The starting design was a 90-residue minibinder that laid two helices across the strands and neighbouring loops of a cupin domain-containing protein from Gammaproteobacteria.

Target sequence: MTGMGREYWFEEGCWITELSNSDVDPALSVARARVPAGGTTRWHRLHGVVERYLVLEGRGMAEIGDSGPRELIPGDTLLIPAGVAQRIHNPGTDDLVFLALCTLRFTSDCYEDIEPS

Starting binder: DSEDEAALAAIFIDIILNILRHIVRNRRGEDADDGNGIVIDDEFFDALDAGDGSLADYLRRKLGDKYSAEQWASGLRILRRLVRIVKDLL

Predicted starting complex, target first:
Amino acid sequence: MTGMGREYWFEEGCWITELSNSDVDPALSVARARVPAGGTTRWHRLHGVVERYLVLEGRGMAEIGDSGPRELIPGDTLLIPAGVAQRIHNPGTDDLVFLALCTLRFTSDCYEDIEPS
Amino acid sequence: DSEDEAALAAIFIDIILNILRHIVRNRRGEDADDGNGIVIDDEFFDALDAGDGSLADYLRRKLGDKYSAEQWASGLRILRRLVRIVKDLL
């Protein structure tokens, strides 16, 4: 059930470990995201997919839509509505680690990079 | 089919994240929870299956009158899976 894949660098700017993401469960995917110290993911949005974070380690500064930064610490959760711009910054000296839960499951087709040139 | 399952998953995920928040905070010793001493492990799921009353009734009261027994069972399987994933990571 928790057949972890190898950790890989995803284009948004973080390391991803897929914990559960397959056609057998199209309704939900779960990934472990790791943002290195000082890192910031690119601005992006997920079409038709609601994403939720649960912070496990470290600190994050998340920006959703046109909101100002919101601090997240371990145990904090965040909901990102489908199609809404998002990014997260790790202001700390340790890794920021969180779960990303997507409903429907994440596939590359939903991902749009919107970082300004 | 997929849209119905996604809606059900979203509802259970909000409840599950609230439970997982407690697990994460309790492992760090940061939350002296006063009445929500829910321990999410195999015993928790056993209590749910045994019809213990306190936790199972809470979850069923919150969700059960809008969903079939099969949908409810599916939501509990999602809960078990996510709790296991989080415990393996912590």

On binder helix 1, Ile13, Leu17 and Leu20 covered a patch formed by target Leu28, Arg52, Leu54, Thr77 and Leu101, while Arg21, Val24, Arg25 and Arg28 lay along target Pro74 to Asp76. On binder helix 4, Leu82, Ile85 and Leu89 met target Met4, Leu19, Val30 and Leu101. Each variant was made from the template, the best design so far. Structures and binding changes alike were computed, not measured.

The first variant was p.Leu89Ser + p.Leu90Thr. Binder Leu89 had rested on target Met4 and Leu19, and Leu90 had grazed target Leu56. Predicted affinity was neither clearly raised nor lowered, and the template stayed. Both new residues only brushed target Leu56, while binder Ala6 gained target Ala27 and binder Ile85 gained target Val30 and Leu99. The terminal leucines seemed dispensable.

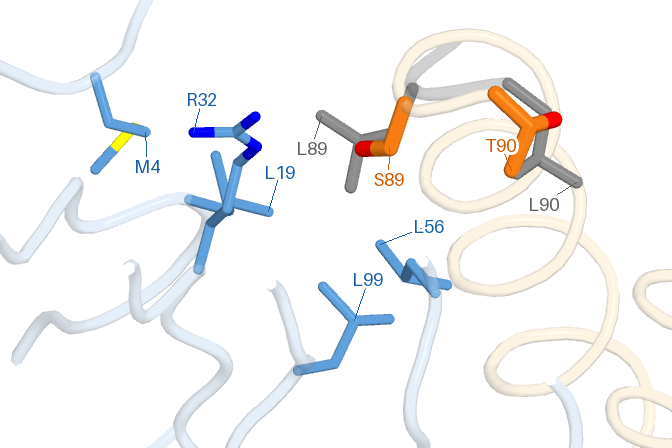
Close-up of p.Leu89Ser + p.Leu90Thr, with old side chains gray, new ones orange, and target residues, including Met4, Leu19 and Leu56, blue. Only one of the repeated predictions is pictured each time, with dashes for its possible hydrogen bonds; the discussion ignores those that don't recur across predictions.

In p.Ala10Asn + p.Arg81Leu, the helix 1 alanine had scarcely reached target Arg52, and the helix 4 arginine had formed a salt bridge with target Asp25. Under this pair, predicted affinity moved upward, and the variant became the template. Binder Asn10 hydrogen-bonded to target Arg52 and Thr103, and binder Leu81 settled on target Ser20. Binder Arg77 took over the bridge, binder Ile78 met target Leu28, and binder Arg25 bonded to the backbone of target Pro74. Adding contacts while preserving the charge pair probably helped, though neither replacement was tested alone.

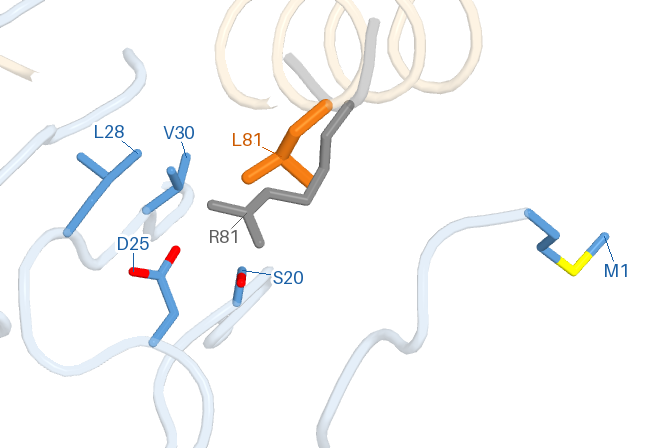
The p.Arg81Leu site, with target Ser20, Asp25, Leu28 and Val30.

Next came p.Glu3Leu + p.Leu20Arg on helix 1, where the glutamate had skimmed target Leu104 and the leucine had lain against target Leu54. The modelled hold loosened greatly, and the binder could not be placed reliably. A charge forced against a hydrophobic strand was a plausible cause, but the two replacements were not separated.

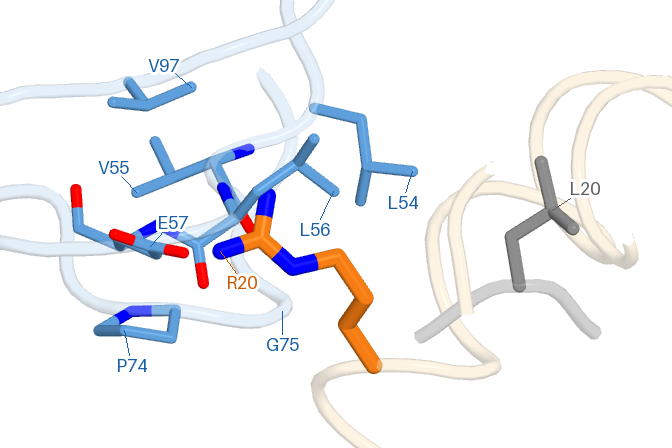
The p.Leu20Arg replacement, overlaid on the template's pose, near target Leu54, Val55 and Leu56.

The pair p.Arg25Ile + p.Leu81His replaced an arginine that had engaged target Pro74 and Asp76 and the leucine on target Ser20. The predicted affinity it conferred trailed the template's. Binder Ile25 only grazed target Gly75, and His81 found no lasting partner. Binder Arg77, Ile78 and Ile85 lost target Asp25, Leu28 and Leu99, respectively, suggesting that both helices had been disturbed.

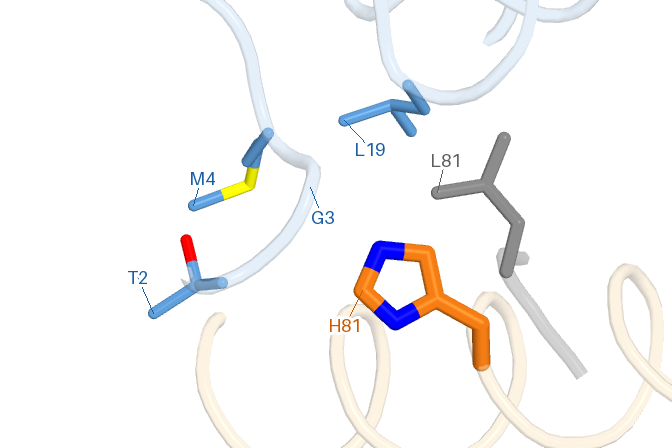
The p.Leu81His site, with the old binder overlaid on the new pose, near target Thr2, Gly3, Met4 and Leu19.

For p.Glu5Met, early in helix 1, the original side chain had lightly touched target Pro26 and Ala27. The computed verdict was detrimental. Methionine made no stable contact, and binder Ala6 lost target Leu104, although binder Arg25 gained target Gly75 and binder Leu89 gained target Leu99. These mixed shifts did not explain the decline.

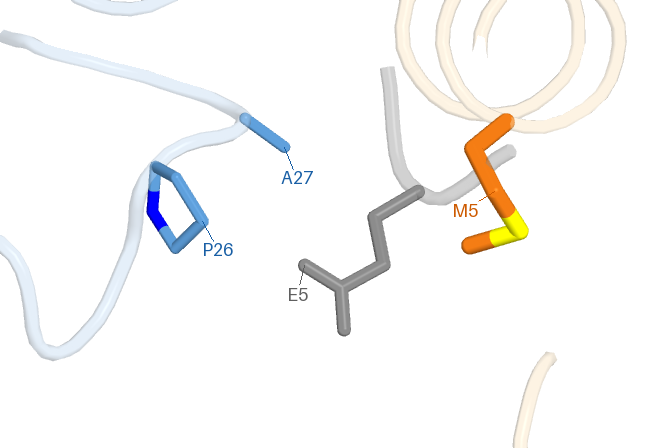
The p.Glu5Met replacement beside target Pro26 and Ala27.

The replacement p.Ile13Val shortened a helix 1 side chain that had leaned on target Arg52. Relative to the template, predicted affinity was lowered. Valine touched target Leu28, Arg52 and Leu101, while binder Arg25 lost its hydrogen bond to target Pro74. Despite having more neighbours, the smaller residue may have filled the space less well or favored the helix less.

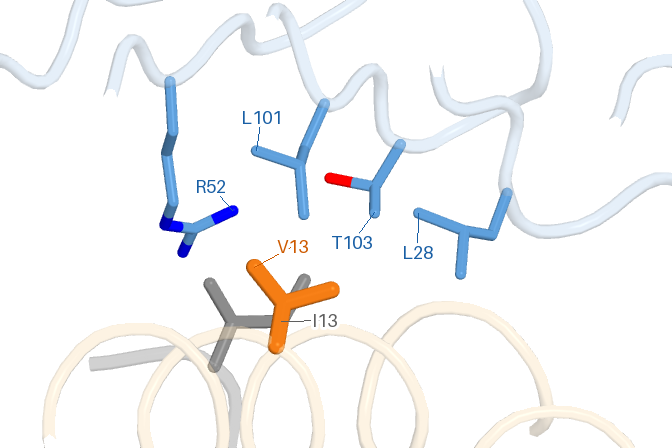
The p.Ile13Val site among target Leu28, Arg52, Leu101 and Thr103.

In p.Arg77Leu, the helix 4 residue being replaced had formed the salt bridge with target Asp25. Under this change, computed affinity moved sharply downward. Leucine had no persistent target contact, and the likely cost was the charge pair, which a hydrocarbon side chain cannot supply.

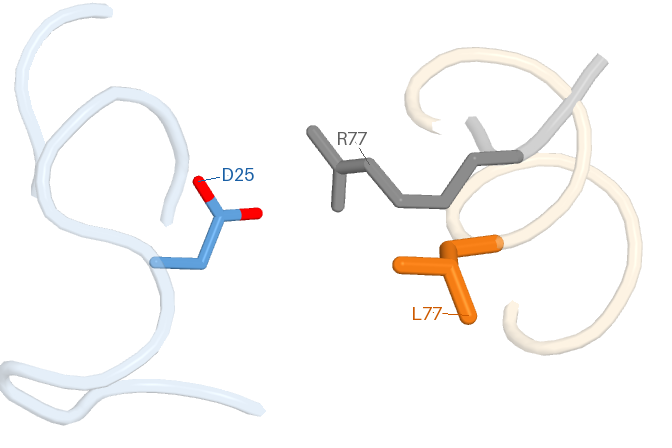
The p.Arg77Leu replacement with target Asp25.

The variant p.Arg25Lys + p.Asn26Lys altered neighbours on helix 1. The arginine had bonded to target Pro74 and Asp76, whereas the asparagine had no regular partner on the target. With the two lysines, the predicted hold loosened. Neither engaged the target steadily, hinting that positive charge could not substitute for arginine's branched hydrogen-bond donors, though the second replacement may have contributed.

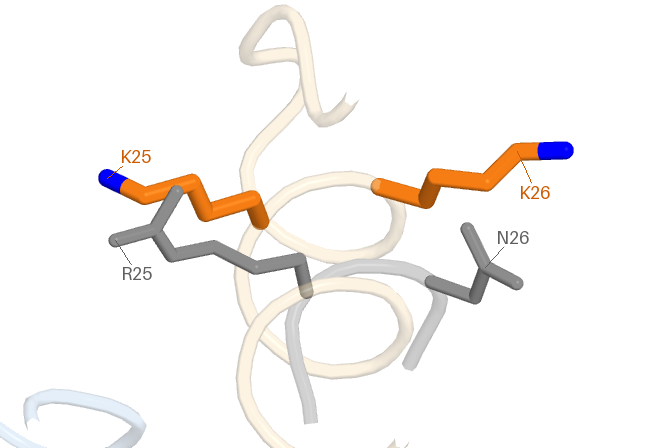
The p.Arg25Lys + p.Asn26Lys sites, with the old binder overlaid on the new pose and no target residue near enough to draw.

The replacement p.Arg77Gly returned to the arginine paired with target Asp25. Its predicted affinity trailed the template's by a wide margin. Glycine made no lasting contact, and binder Leu17, Leu81 and Ile85 lost target Leu54, Ser20 and Val30, respectively. Glycine may have softened the helix, but the missing salt bridge was the explanation that also fitted leucine here.

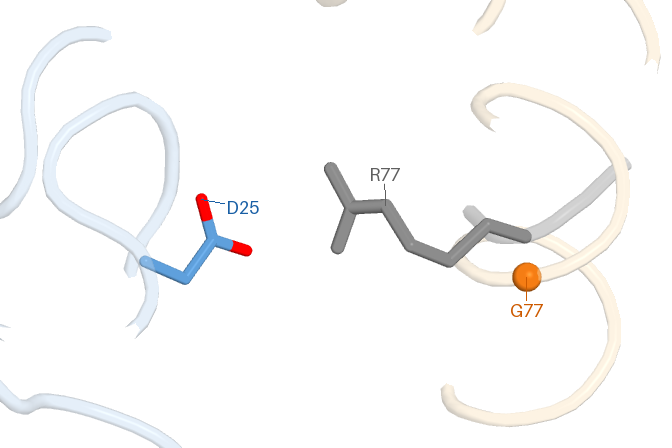
The p.Arg77Gly replacement with target Asp25.

In p.Val24Pro + p.Arg28Ala, both original residues had sat against target Pro74, and the valine also against target Gly75. The computed verdict was strongly detrimental, and no trustworthy pose emerged. Proline, which lacks a backbone amide hydrogen, may have distorted helix 1, but losing the arginine's packing could also have mattered.

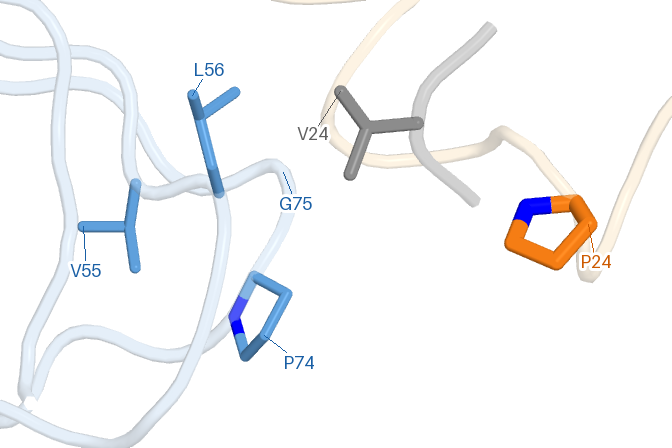
The p.Val24Pro replacement, overlaid on the template's pose, near target Val55, Leu56, Pro74 and Gly75.

On helix 4, p.Ile85Phe enlarged a residue that had nestled among target Leu19, Val30 and Leu99. Expected affinity was lowered relative to the template. The ring kept target Leu19 and Val30 but exchanged Leu99 for Ser20, suggesting that a compact branched side chain suited this patch better.

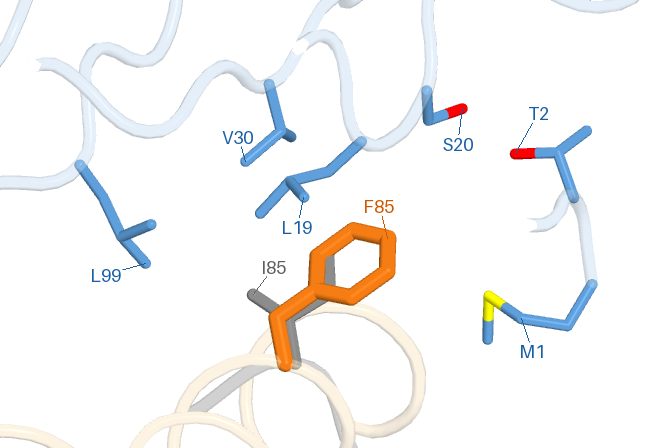
The p.Ile85Phe site among target Leu19, Ser20, Val30 and Leu99.

In p.Ala6Phe, the helix 1 alanine had fitted against target Ala27 and Leu104. Under this replacement, predicted affinity moved downward. Phenylalanine retained only target Ala27. Helix 4 gained contacts with target Ala27 and Leu28, but binder Asn10, Leu17 and Arg77 lost target Thr103, Thr77 and Asp25, respectively. The added bulk probably shifted the binder.

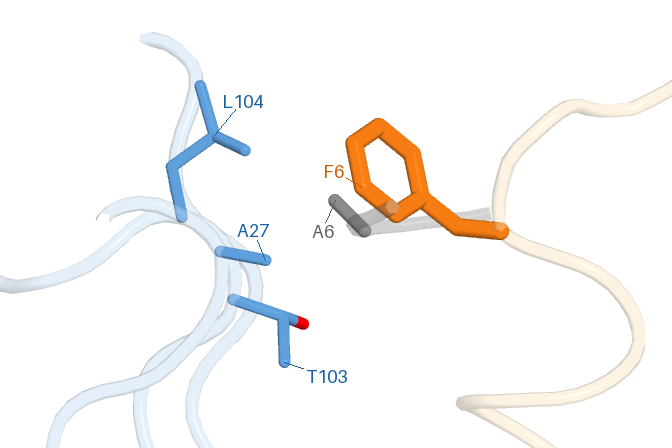
The p.Ala6Phe site beside target Ala27, Thr103 and Leu104.

The single replacement p.Arg25Asn changed the residue that had hydrogen-bonded to the backbone of target Pro74 and bridged to target Asp76. With it, the modelled hold loosened greatly. Asparagine merely brushed target Pro74 and Gly75. Binder Arg28 picked up the backbone bond, which pointed to the salt bridge as the important loss.

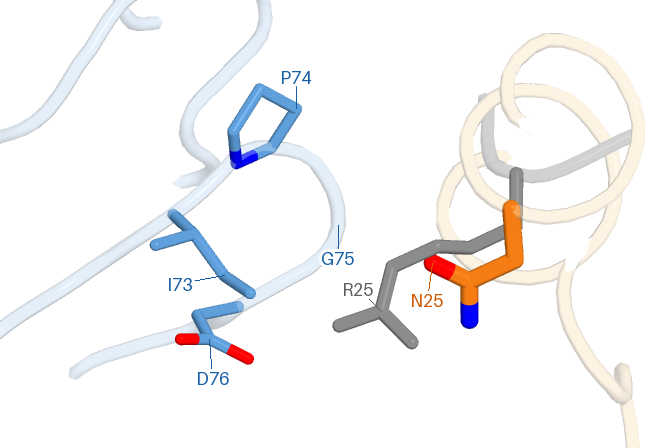
The p.Arg25Asn site along target Ile73, Pro74, Gly75 and Asp76.

The variant p.Leu81Ala trimmed the helix 4 side chain that had covered target Ser20. The predicted affinity it conferred fell far short of the template's, and the binder's placement became uncertain. Leucine's nonpolar bulk may have helped seat helix 4, consistent with the earlier variant carrying histidine there.

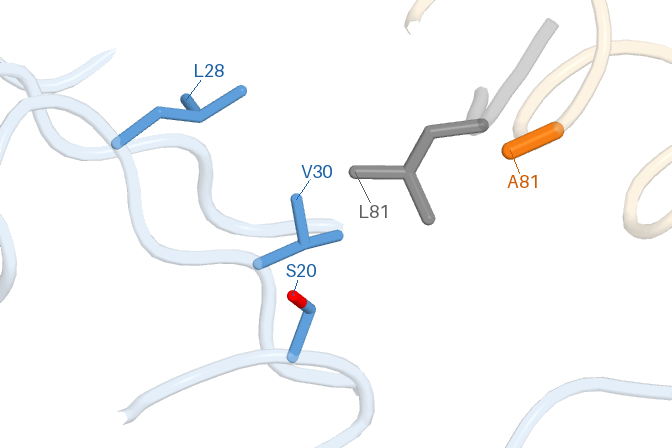
The p.Leu81Ala replacement, overlaid on the template's pose, near target Ser20, Leu28 and Val30.

For p.Leu17Trp, midway along helix 1, the leucine had contacted target Arg52, Leu54, Thr77 and Leu101. The predicted effect was severely detrimental. Tryptophan kept those partners and added packing and a backbone hydrogen bond with target Tyr53, while binder Ala6 lost target Leu104. The contacts did not account for so large a drop, although crowding was possible.

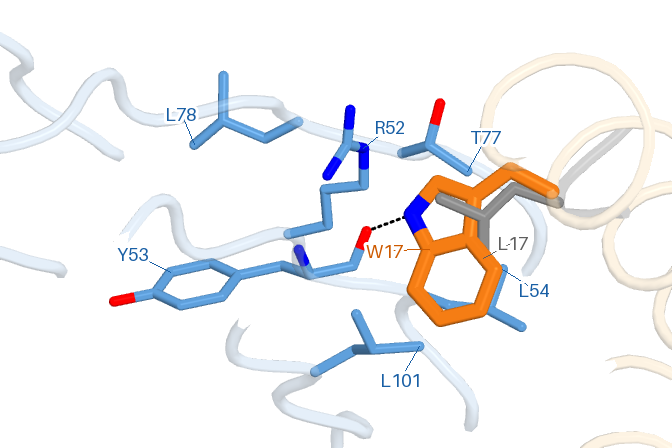
The p.Leu17Trp site among target Arg52, Tyr53, Leu54, Thr77 and Leu101.

In p.Ile13Tyr + p.Arg25Asn, the isoleucine had rested on target Arg52, and the arginine had held target Pro74 and Asp76. Computed affinity was greatly lowered. Tyrosine stayed on target Arg52, but the asparagine had no stable partner, and binder Ala6, Asn10 and Asp14 lost their links to target Leu104, Thr103 and Arg52, respectively. Since p.Arg25Asn alone had caused a large drop, tyrosine's share was unclear.

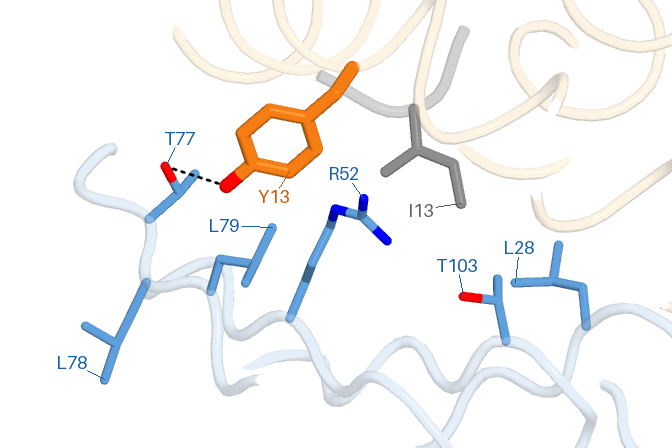
The p.Ile13Tyr site near target Leu28, Arg52, Thr77 and Thr103.

The replacement p.Asp14Pro changed a helix 1 residue that had formed a salt bridge with target Arg52. Under it, predicted affinity moved upward, and this variant became the template. Proline lay against target Arg52, while binder Leu17 lost target Leu101. Nonpolar packing may have been worth more than the charge pair, but proline usually strains a helix, and the contacts did not settle the reason.

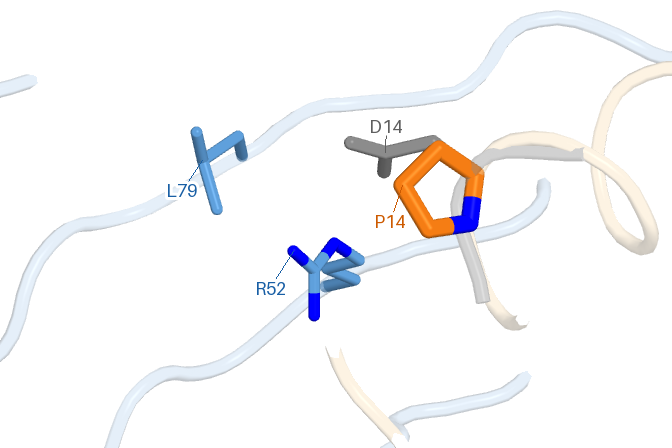
The p.Asp14Pro site beside target Arg52 and Leu79.

In p.Glu3Arg + p.Ile13Met, the glutamate had grazed target Leu104, and the isoleucine had pressed on target Arg52. With both replaced, the predicted hold was essentially unchanged, and the template stayed. The new residues kept the same partners. Binder Glu5 no longer sat close to the like-charged target Asp25, while binder Leu17 and Leu81 lost target Leu54 and Ser20, so gains and losses may have cancelled.

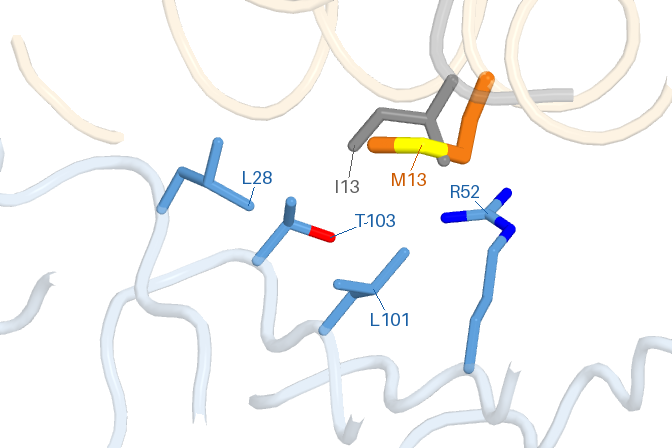
The p.Ile13Met site among target Leu28, Arg52, Leu101 and Thr103.

The best design carried p.Ala10Asn + p.Asp14Pro + p.Arg81Leu. Its predicted binding was far better than the starting design's, and its interface was modelled with confidence.

Final binder: DSEDEAALANIFIPIILNILRHIVRNRRGEDADDGNGIVIDDEFFDALDAGDGSLADYLRRKLGDKYSAEQWASGLRILRLLVRIVKDLL

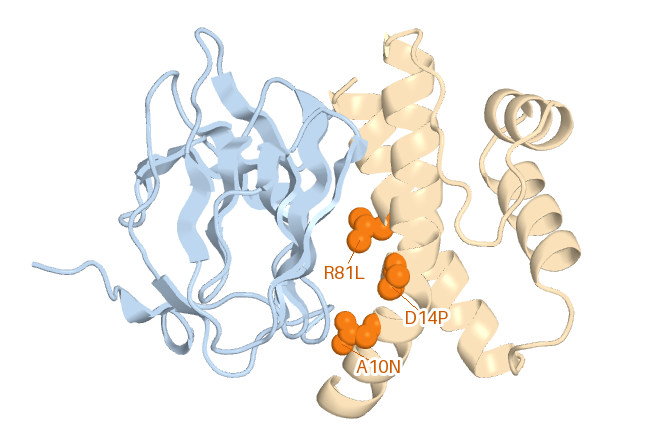
The whole final complex, with the target pale blue, the binder pale orange, and side chains that differ from the start as orange spheres.

The predictions favored an aliphatic core flanked by two binder arginines, Arg25 paired with target Asp76 and Arg77 with target Asp25. In that core they preferred medium-sized side chains: binder Leu17 on the patch around target Leu54, Leu81 on target Ser20, and Ile85 among target Leu19, Val30 and Leu99. Around target Arg52, they favored binder Pro14 and Ile13, with methionine tolerated at 13 in a paired variant. The binder's hydrogen-bonding Asn10 and its Leu20, Val24 and Arg28 were supported only by paired replacements, while its last two residues could be polar. The changes to avoid were removing either anchoring arginine, placing aromatic bulk at binder positions 6, 17 or 85, shrinking 13 or 81, putting methionine at 5, and probably introducing charge at 20 or proline at 24.